# A minibinder against a Nocardioides DUF7674 protein

A tryptophan stood out at the binding site of this target, a DUF7674 domain-containing protein from Nocardioides. With a nearby phenylalanine and tyrosine, it formed an aromatic patch in a largely helical surface that also carried many charged residues.

Target sequence: MSAEEFTRFAARLAAITSAVGDALEADGEERAPDMEVPVLWMSALGHAVAAVLPTLSEHTQRAVLDLVEDGMASGGELLRTAVATGLLEALAHDMDRSRVPRDLVEPLLGAQSRAYLRAWDEFTLGEPSP

Starting binder, 66 residues: MEKKENKREILYELKKKFLKEYKKLVRSGEKDYDKLLKVFSNILSLFKKFSGNPPFDFISFFLLLV

Predicted complex (target, then binder):
């Protein structure tokens, strides 16, 4: 059940664009989800998203982040946890390091993705950004 | 401000290290948890330096490993 959800998520991402999976493989990571440690795979996926997002069309950028939001809003417990603490925290890390512009990512976030990153900011930085 | 961002980066790197050490143990089948427990202890020490409670999904990540 959980493995099917992750496989479907990866397949939906590949249908939107091959660029993220290409970036994953370029970093030596597998395109297929690692169900032994799925949060680690999803973290690698988040870094891949951050790396390619600036090169994608506006439509494709939206579609990728809408898929991420679907994982947050409609995913089972394991998928949601992996998206939240794997993918979204990786995006936050790459925004902190200026590997992806904040003003590119933040407008693309769905409601639950945005809420998670606000909670993460509150915990790690002491207060949410205005 | 730089100090808060530095702690956040340290936490992120410690979590990645924890996950990588966990993956090594799962793949090897070995039961030597000393490195994993040291990294976990460092993560817990950082919690004392942060404000508020960790997000629920961050805590859930550790629960799902068990």
């Amino acid at each position: 059940m959980s493995a099917e959800e992750f496989t479907r998520f990866a397949a939906r991402l590949a249908a939107i664009t091959s660029a993220v999976g290409d970036a994953l493989e370029a970093d030596g990571e597998e395109r297929a989800p690692d169900m032994e440690v799925p949060v680690l795979w999803m973290s690698a996926l988040g870094h891949a998203v951050a790396a390619v997002l600036p090169t994608l069309s506006e439509h494709t950028q939206r579609a990728v982040l809408d898929l991420v939001e679907d994982g947050m809003a409609s995913g089972g417990e394991l998928l949601r946890t992996a998206v939240a603490t794997g993918l979204l925290e990786a995006l936050a890390h790459d925004m902190d390091r200026s590997r992806v512009p904040r003003d590119l990512v933040e407008p693309l976030l769905g409601a639950q993705s945005r809420a998670y990153l606000r909670a993460w900011d509150e915990f790690t930085l002491g207060e949410p950004s205005p | 401000m730089e100090k808060k961002e530095n702690k956040r980066e340290i936490l992120y790197e410690l979590k990645k290290k924890f996950l990588k050490e966990y993956k090594k143990l799962v793949r090897s089948g070995e039961k030597d948890y000393d490195k994993l427990l040291k990294v976990f202890s460092n993560i817990l020490s950082l919690f004392k330096k942060f404000s508020g409670n960790p997000p629920f999904d961050f805590i859930s990540f550790f629960l799902l490993l068990v």

All structures and effects came from computation, with none measured by experiment. Each design was compared with the baseline, the best design up to that point.

## Helix 1 and its supporting contacts

The first design combined R8Q and E13R in helix 1. Binder R8 formed salt bridges with target D96 and D121 and contacted T124 and L125, while binder E13 grazed target H93. Predicted binding moved downward. Q8 hydrogen-bonded to target D121 and T124, and R13 found no lasting partner. Losing the salt bridges probably mattered, although either substitution could have contributed.

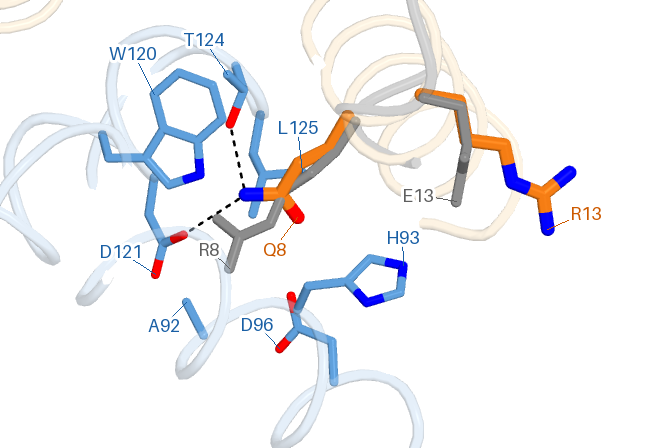
R8Q and E13R near target H93, D96, D121 and T124, with old side chains gray, new ones orange and target residues blue. Only one of the repeated predictions is pictured each time, with dashes for its possible hydrogen bonds; some don't hold up in repeat predictions, and the text doesn't count them.

Next came L19V and R27E. Binder L19 rested against target V37, V39 and L40, and binder R27 paired with target E36. The computed verdict was severe impairment, and no reliable bound arrangement emerged. Valine may have underfilled the hydrophobic patch, or glutamate may have repelled the target's acidic loop.

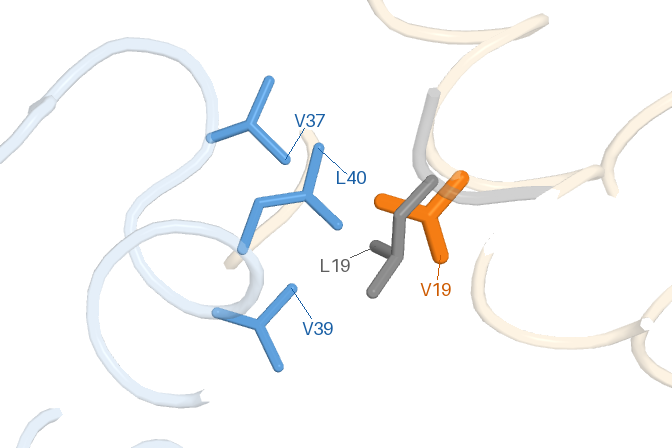
L19V beside target V37, V39 and L40.

K15R was paired with F47I. Binder K15 hydrogen-bonded to target T85 and formed a salt bridge with E89, while F47, in helix 2, leaned on target F123. The modelled binding was comparable to the baseline. R15 retained the salt bridge and the bond to the backbone of T85, and I47 still met F123, suggesting that both replacements did much the same job.

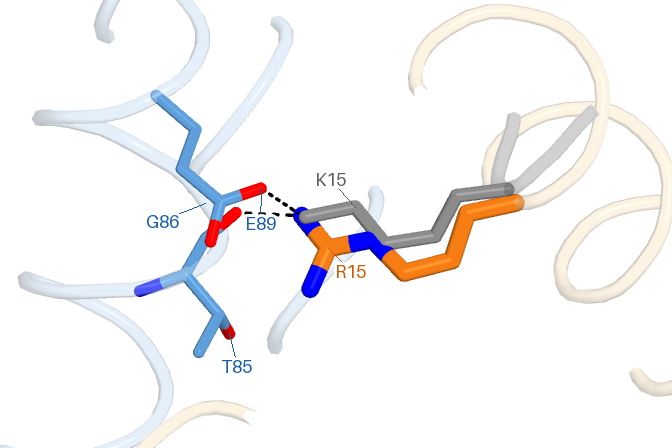
K15R with target T85, G86 and E89.

Another design introduced V26I and D57L. Binder V26 brushed target E36, and D57, in helix 3, paired with target R80 and lay against A84 and Y116. Predicted binding was on par with the baseline. I26 settled against E36, and L57 kept the A84 and Y116 contacts. Nonpolar packing may have offset the missing salt bridge.

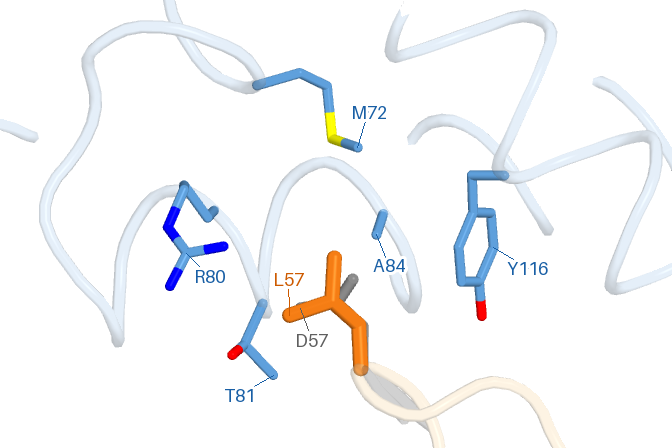
D57L among target R80, T81, A84 and Y116.

R8F and E13D revisited the binder arginine held between target D96 and D121 and the glutamate at the edge of target H93. Expected binding was sharply down, with no dependable model of the complex. Phenylalanine cannot compensate buried acidic groups, a plausible explanation, though the aspartate's share was unknown.

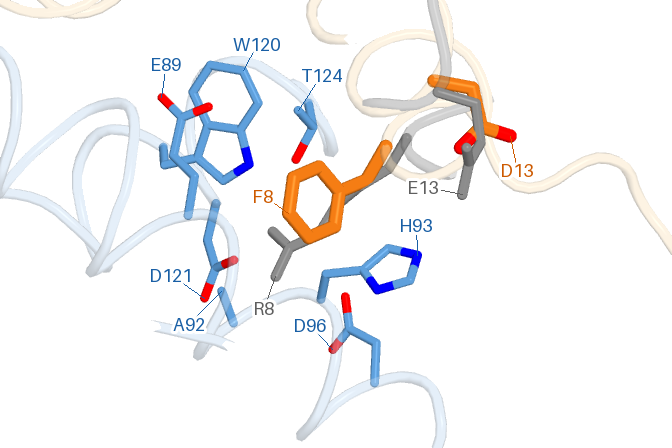
R8F and E13D near target H93, D96, W120 and D121.

## Helix 3 and the loop before it

V26I, at the binder's faint contact with target E36, was then tried with L64M. Binder L64 sat against target L78 and T81. Predicted binding moved in neither direction. I26 only skimmed E36, while M64 kept the leucine's partners and reached target E77. A flexible hydrophobic side chain apparently served about equally well.

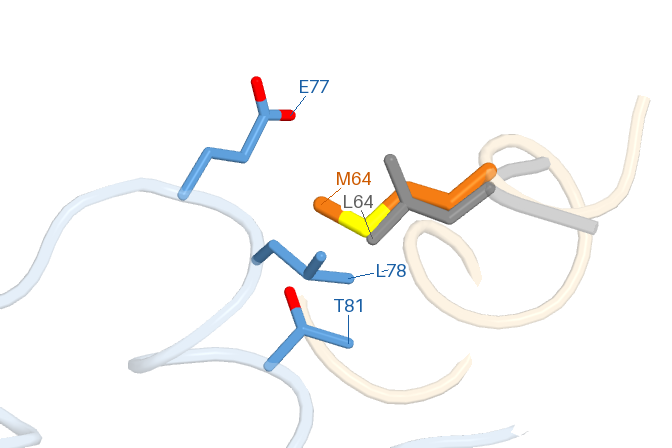
L64M beside target E77, L78 and T81.

F61Y added a hydroxyl to a binder ring that touched target V39 and T85. The computed verdict was no real change. Y61 kept V39 and exchanged T85 for T81, which binder L64 no longer touched. Contacts seemed to be redistributed without net benefit.

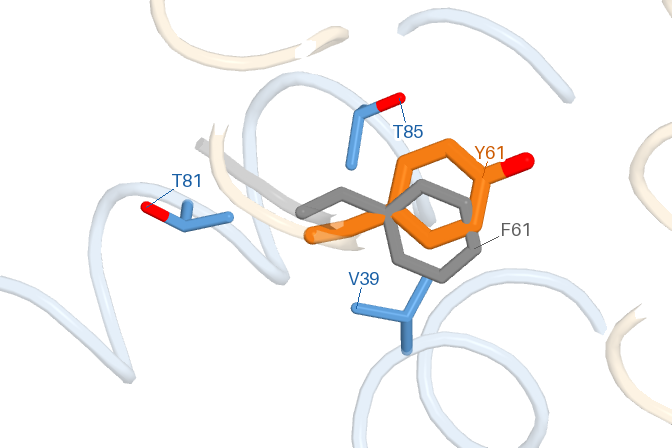
F61Y with target V39, T81 and T85.

K15S came with F50Y. Binder K15 engaged target T85 and E89, and the loop residue F50 covered target F123 and T124. Modelled binding was reduced relative to the baseline. Y50 preserved its contacts, but S15 had no persistent ones. Since a design with arginine at 15 had held level, losing a long, positive side chain was the likelier cause.

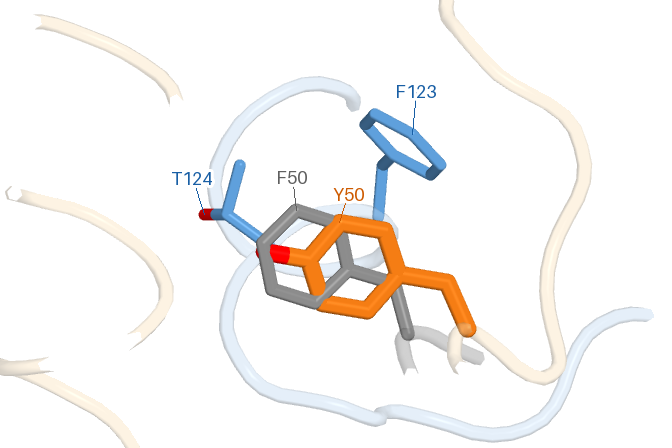
F50Y against target F123 and T124.

## The target's acidic loop and the H93 region

The next design carried K23R and F58V. Binder K23 paired with target D34 and touched V37, while binder F58 lay against target W120. Predicted binding was better than the baseline's, and both substitutions were carried forward. R23 formed a salt bridge with target E29 and packed against V37 and L40, while binder R27 picked up D34. V58 made no consistent contact, and binder D57 lost target R80, A84 and Y116. Wider charge pairing along the acidic loop may have outweighed those losses, but neither substitution was tested alone.

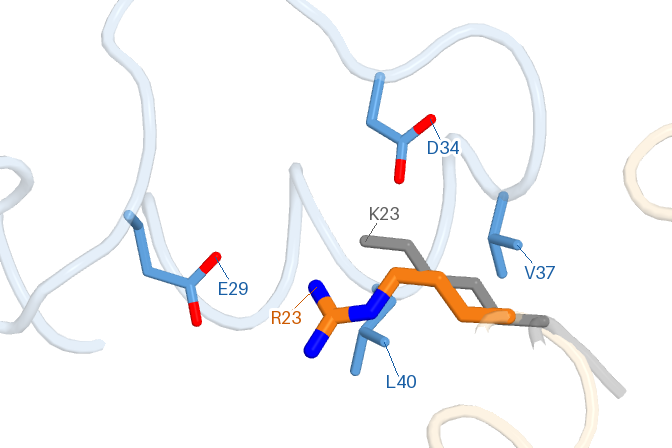
K23R with target E29, D34, V37 and L40.

L19I and K20R followed. In the new baseline, binder L19 touched target V39 and L40, and binder K20 touched L40. Expected binding was far down. Both replacements kept their partners, so their own contacts did not explain the result. Elsewhere, binder V26, F47 and F61 lost packing, perhaps because an isoleucine, branched close to the backbone like the earlier valine, shifted the fit.

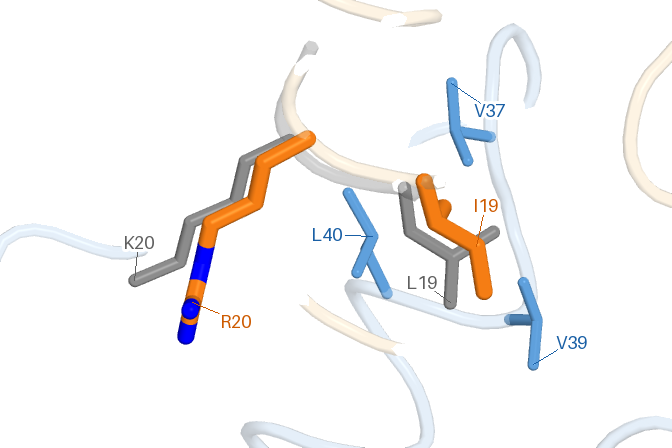
L19I and K20R near target V37, V39 and L40.

Y12E was combined with R27K. Binder Y12 hydrogen-bonded to target S43 and H47 and nestled among H47, E89, A90 and H93, while binder R27 bridged target D34 and E36. Predicted binding went downward. E12 still touched H93 but brought a negative charge close to E89, and K27 scarcely reached E36. Repulsion and lost polar contacts were both plausible costs.

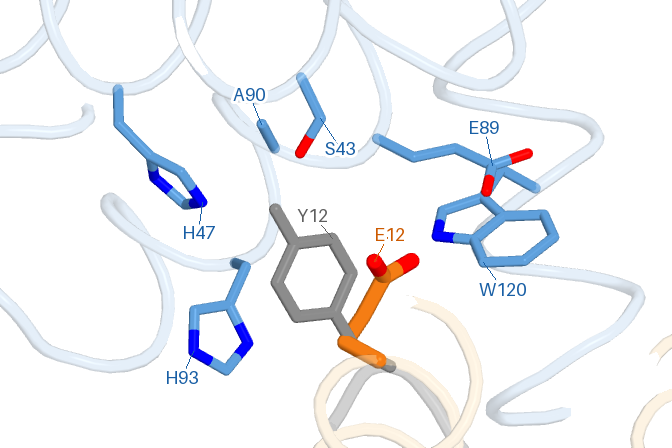
Y12E among target S43, H47, E89 and H93.

Then came E9I and F47Y. Binder E9 formed a salt bridge with target R97, and binder F47 touched target W120 and F123. The computed verdict was improvement, making this pair part of the baseline. I9 packed against target H93, D96 and R97, and Y47 retained both aromatic partners. Binder E13 took over the R97 salt bridge, and binder E5 paired with target R102. The design may have gained by adding packing while neighbours supplied the charge pairing, though the credit could not be divided.

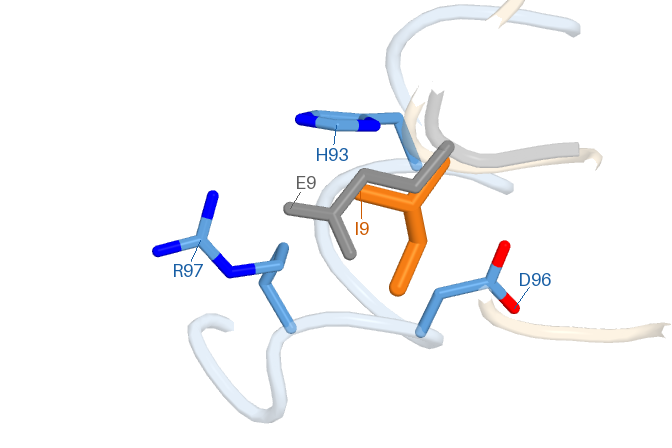
E9I against target H93, D96 and R97.

## The aromatic patch and its surroundings

S51T and P54L altered the binder's loop, where S51 grazed target F123 and P54 packed against it. Modelled binding was greatly reduced. Both new residues made only marginal contact with F123. Binder P55 lost target Y116 and A119, and binder R23 lost target E29. Removing a proline and adding bulk may have reshaped the loop.

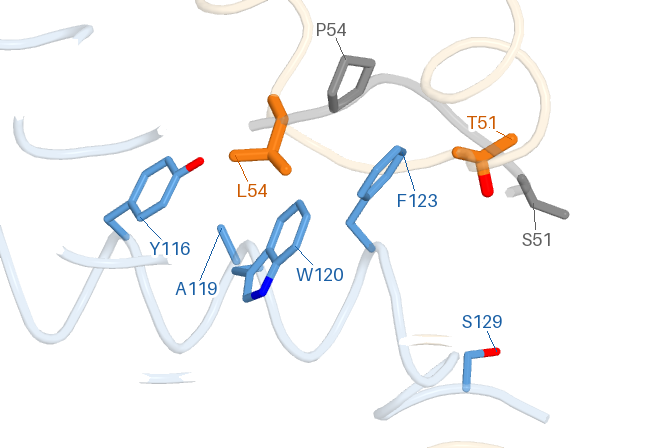
P54L and S51T near target Y116, A119, W120 and F123.

D57P replaced a binder aspartate that by now lay close to the like charge of target E77. Predicted binding was better, and this design became the baseline. P57 restored packing with target A84 and Y116, and binder V58 reached target W120, although a few contacts elsewhere lapsed. Relief of repulsion probably helped, and proline may have steadied the start of helix 3. Leucine had brought no gain here, but that was alongside V26I, when D57 still paired with target R80.

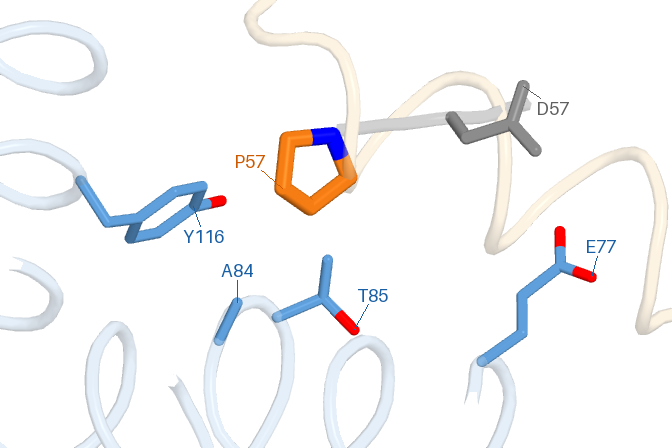
D57P with target E77, A84, T85 and Y116.

E5L was tried with Y12I. Binder E5 paired with target R102 but sat near the negative D96, while binder Y12 bonded to target S43 and H47. Expected binding was flat. L5 packed against target D96 and L125, and I12 against E89, H93 and W120. Binder K16 gained a hydrogen bond to target H47. These contacts may have balanced the loss of the tyrosine's bonds.

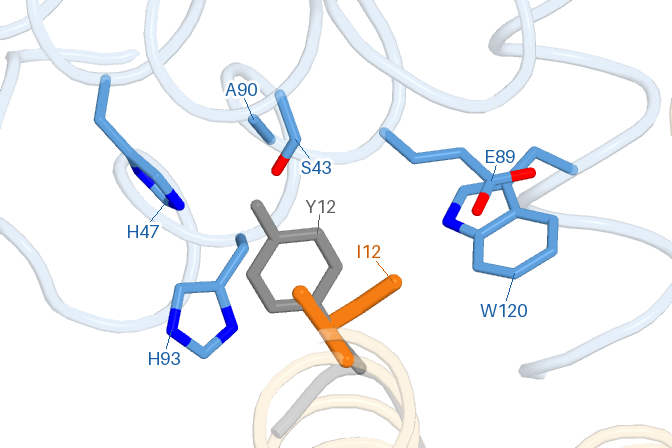
Y12I near target H47, E89, H93 and W120.

Y12I, again removing the hydrogen bonds to target S43 and H47, was also paired with L63Q, at a binder position with no regular target contact. The direction of predicted binding was downward. I12 had the same partners as before, and Q63 stayed out of contact. E5L may previously have masked a cost of Y12I, or glutamine may have disturbed the binder's own packing; the contacts did not settle it.

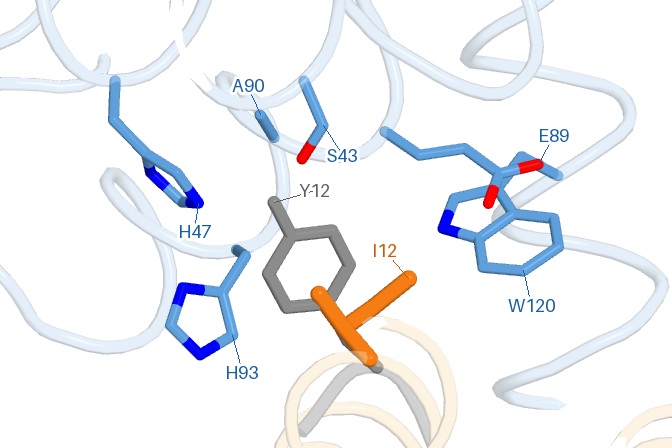
Y12I among target S43, H47, E89 and H93.

N53P changed a binder loop residue that only brushed target F123. The computed verdict was essentially no change. P53 remained just as peripheral, suggesting that the position accepted proline but offered little to gain.

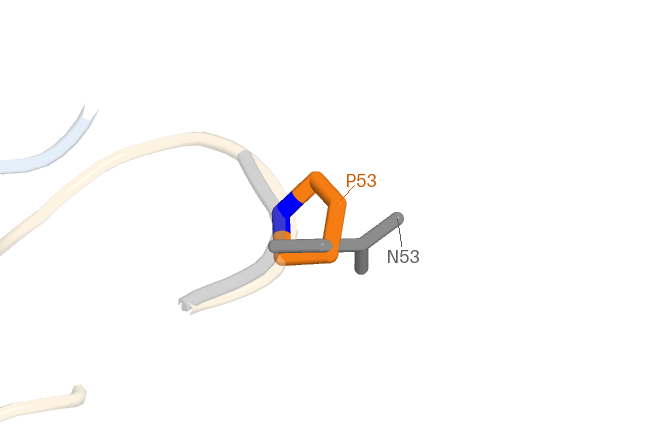
N53P, with no target residue near enough to be drawn.

## The interface as a whole

The best design carried E9I, K23R, F47Y, D57P and F58V. Its predicted binding was far better than that of the starting binder, and its interface was modelled with confidence.

Final sequence: MEKKENKRIILYELKKKFLKEYRKLVRSGEKDYDKLLKVFSNILSLYKKFSGNPPFPVISFFLLLV

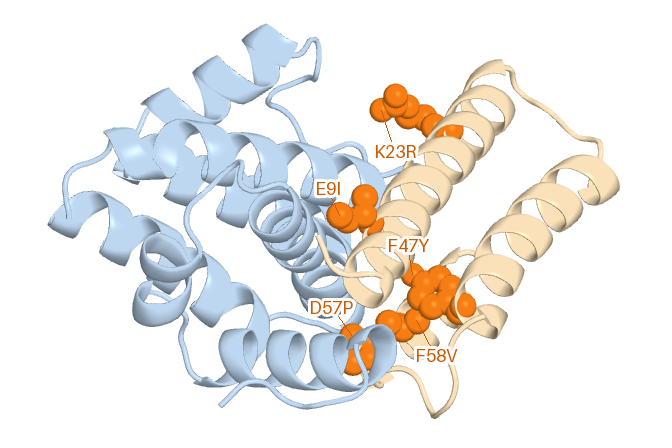
The final complex, with the target pale blue, the binder pale orange and the substituted side chains as orange spheres.

The predictions favored long, positive binder side chains facing the target's acidic groups: R8 at D96 and D121, lysine or arginine at 15 beside E89, and R23 and R27 along E29, D34 and E36. Around target H93, they favored binder I9 for packing, E13 to pair with target R97, and Y12, although isoleucine at 12 was tolerated alongside L5.

The target's Y116, W120 and F123 were best served by binder Y47, F50 and the prolines at 54, 55 and 57. Binder L19 suited the hydrophobic patch at target L40, while position 61 accepted phenylalanine or tyrosine, and 64 leucine or methionine.

The predictions argued against losing the positive charge at binder position 8 or 15, placing acids at 12 or 27, using valine or isoleucine at 19, and enlarging loop residues 51 and 54. Those cautions all came from paired substitutions, so each was less certain for a single residue.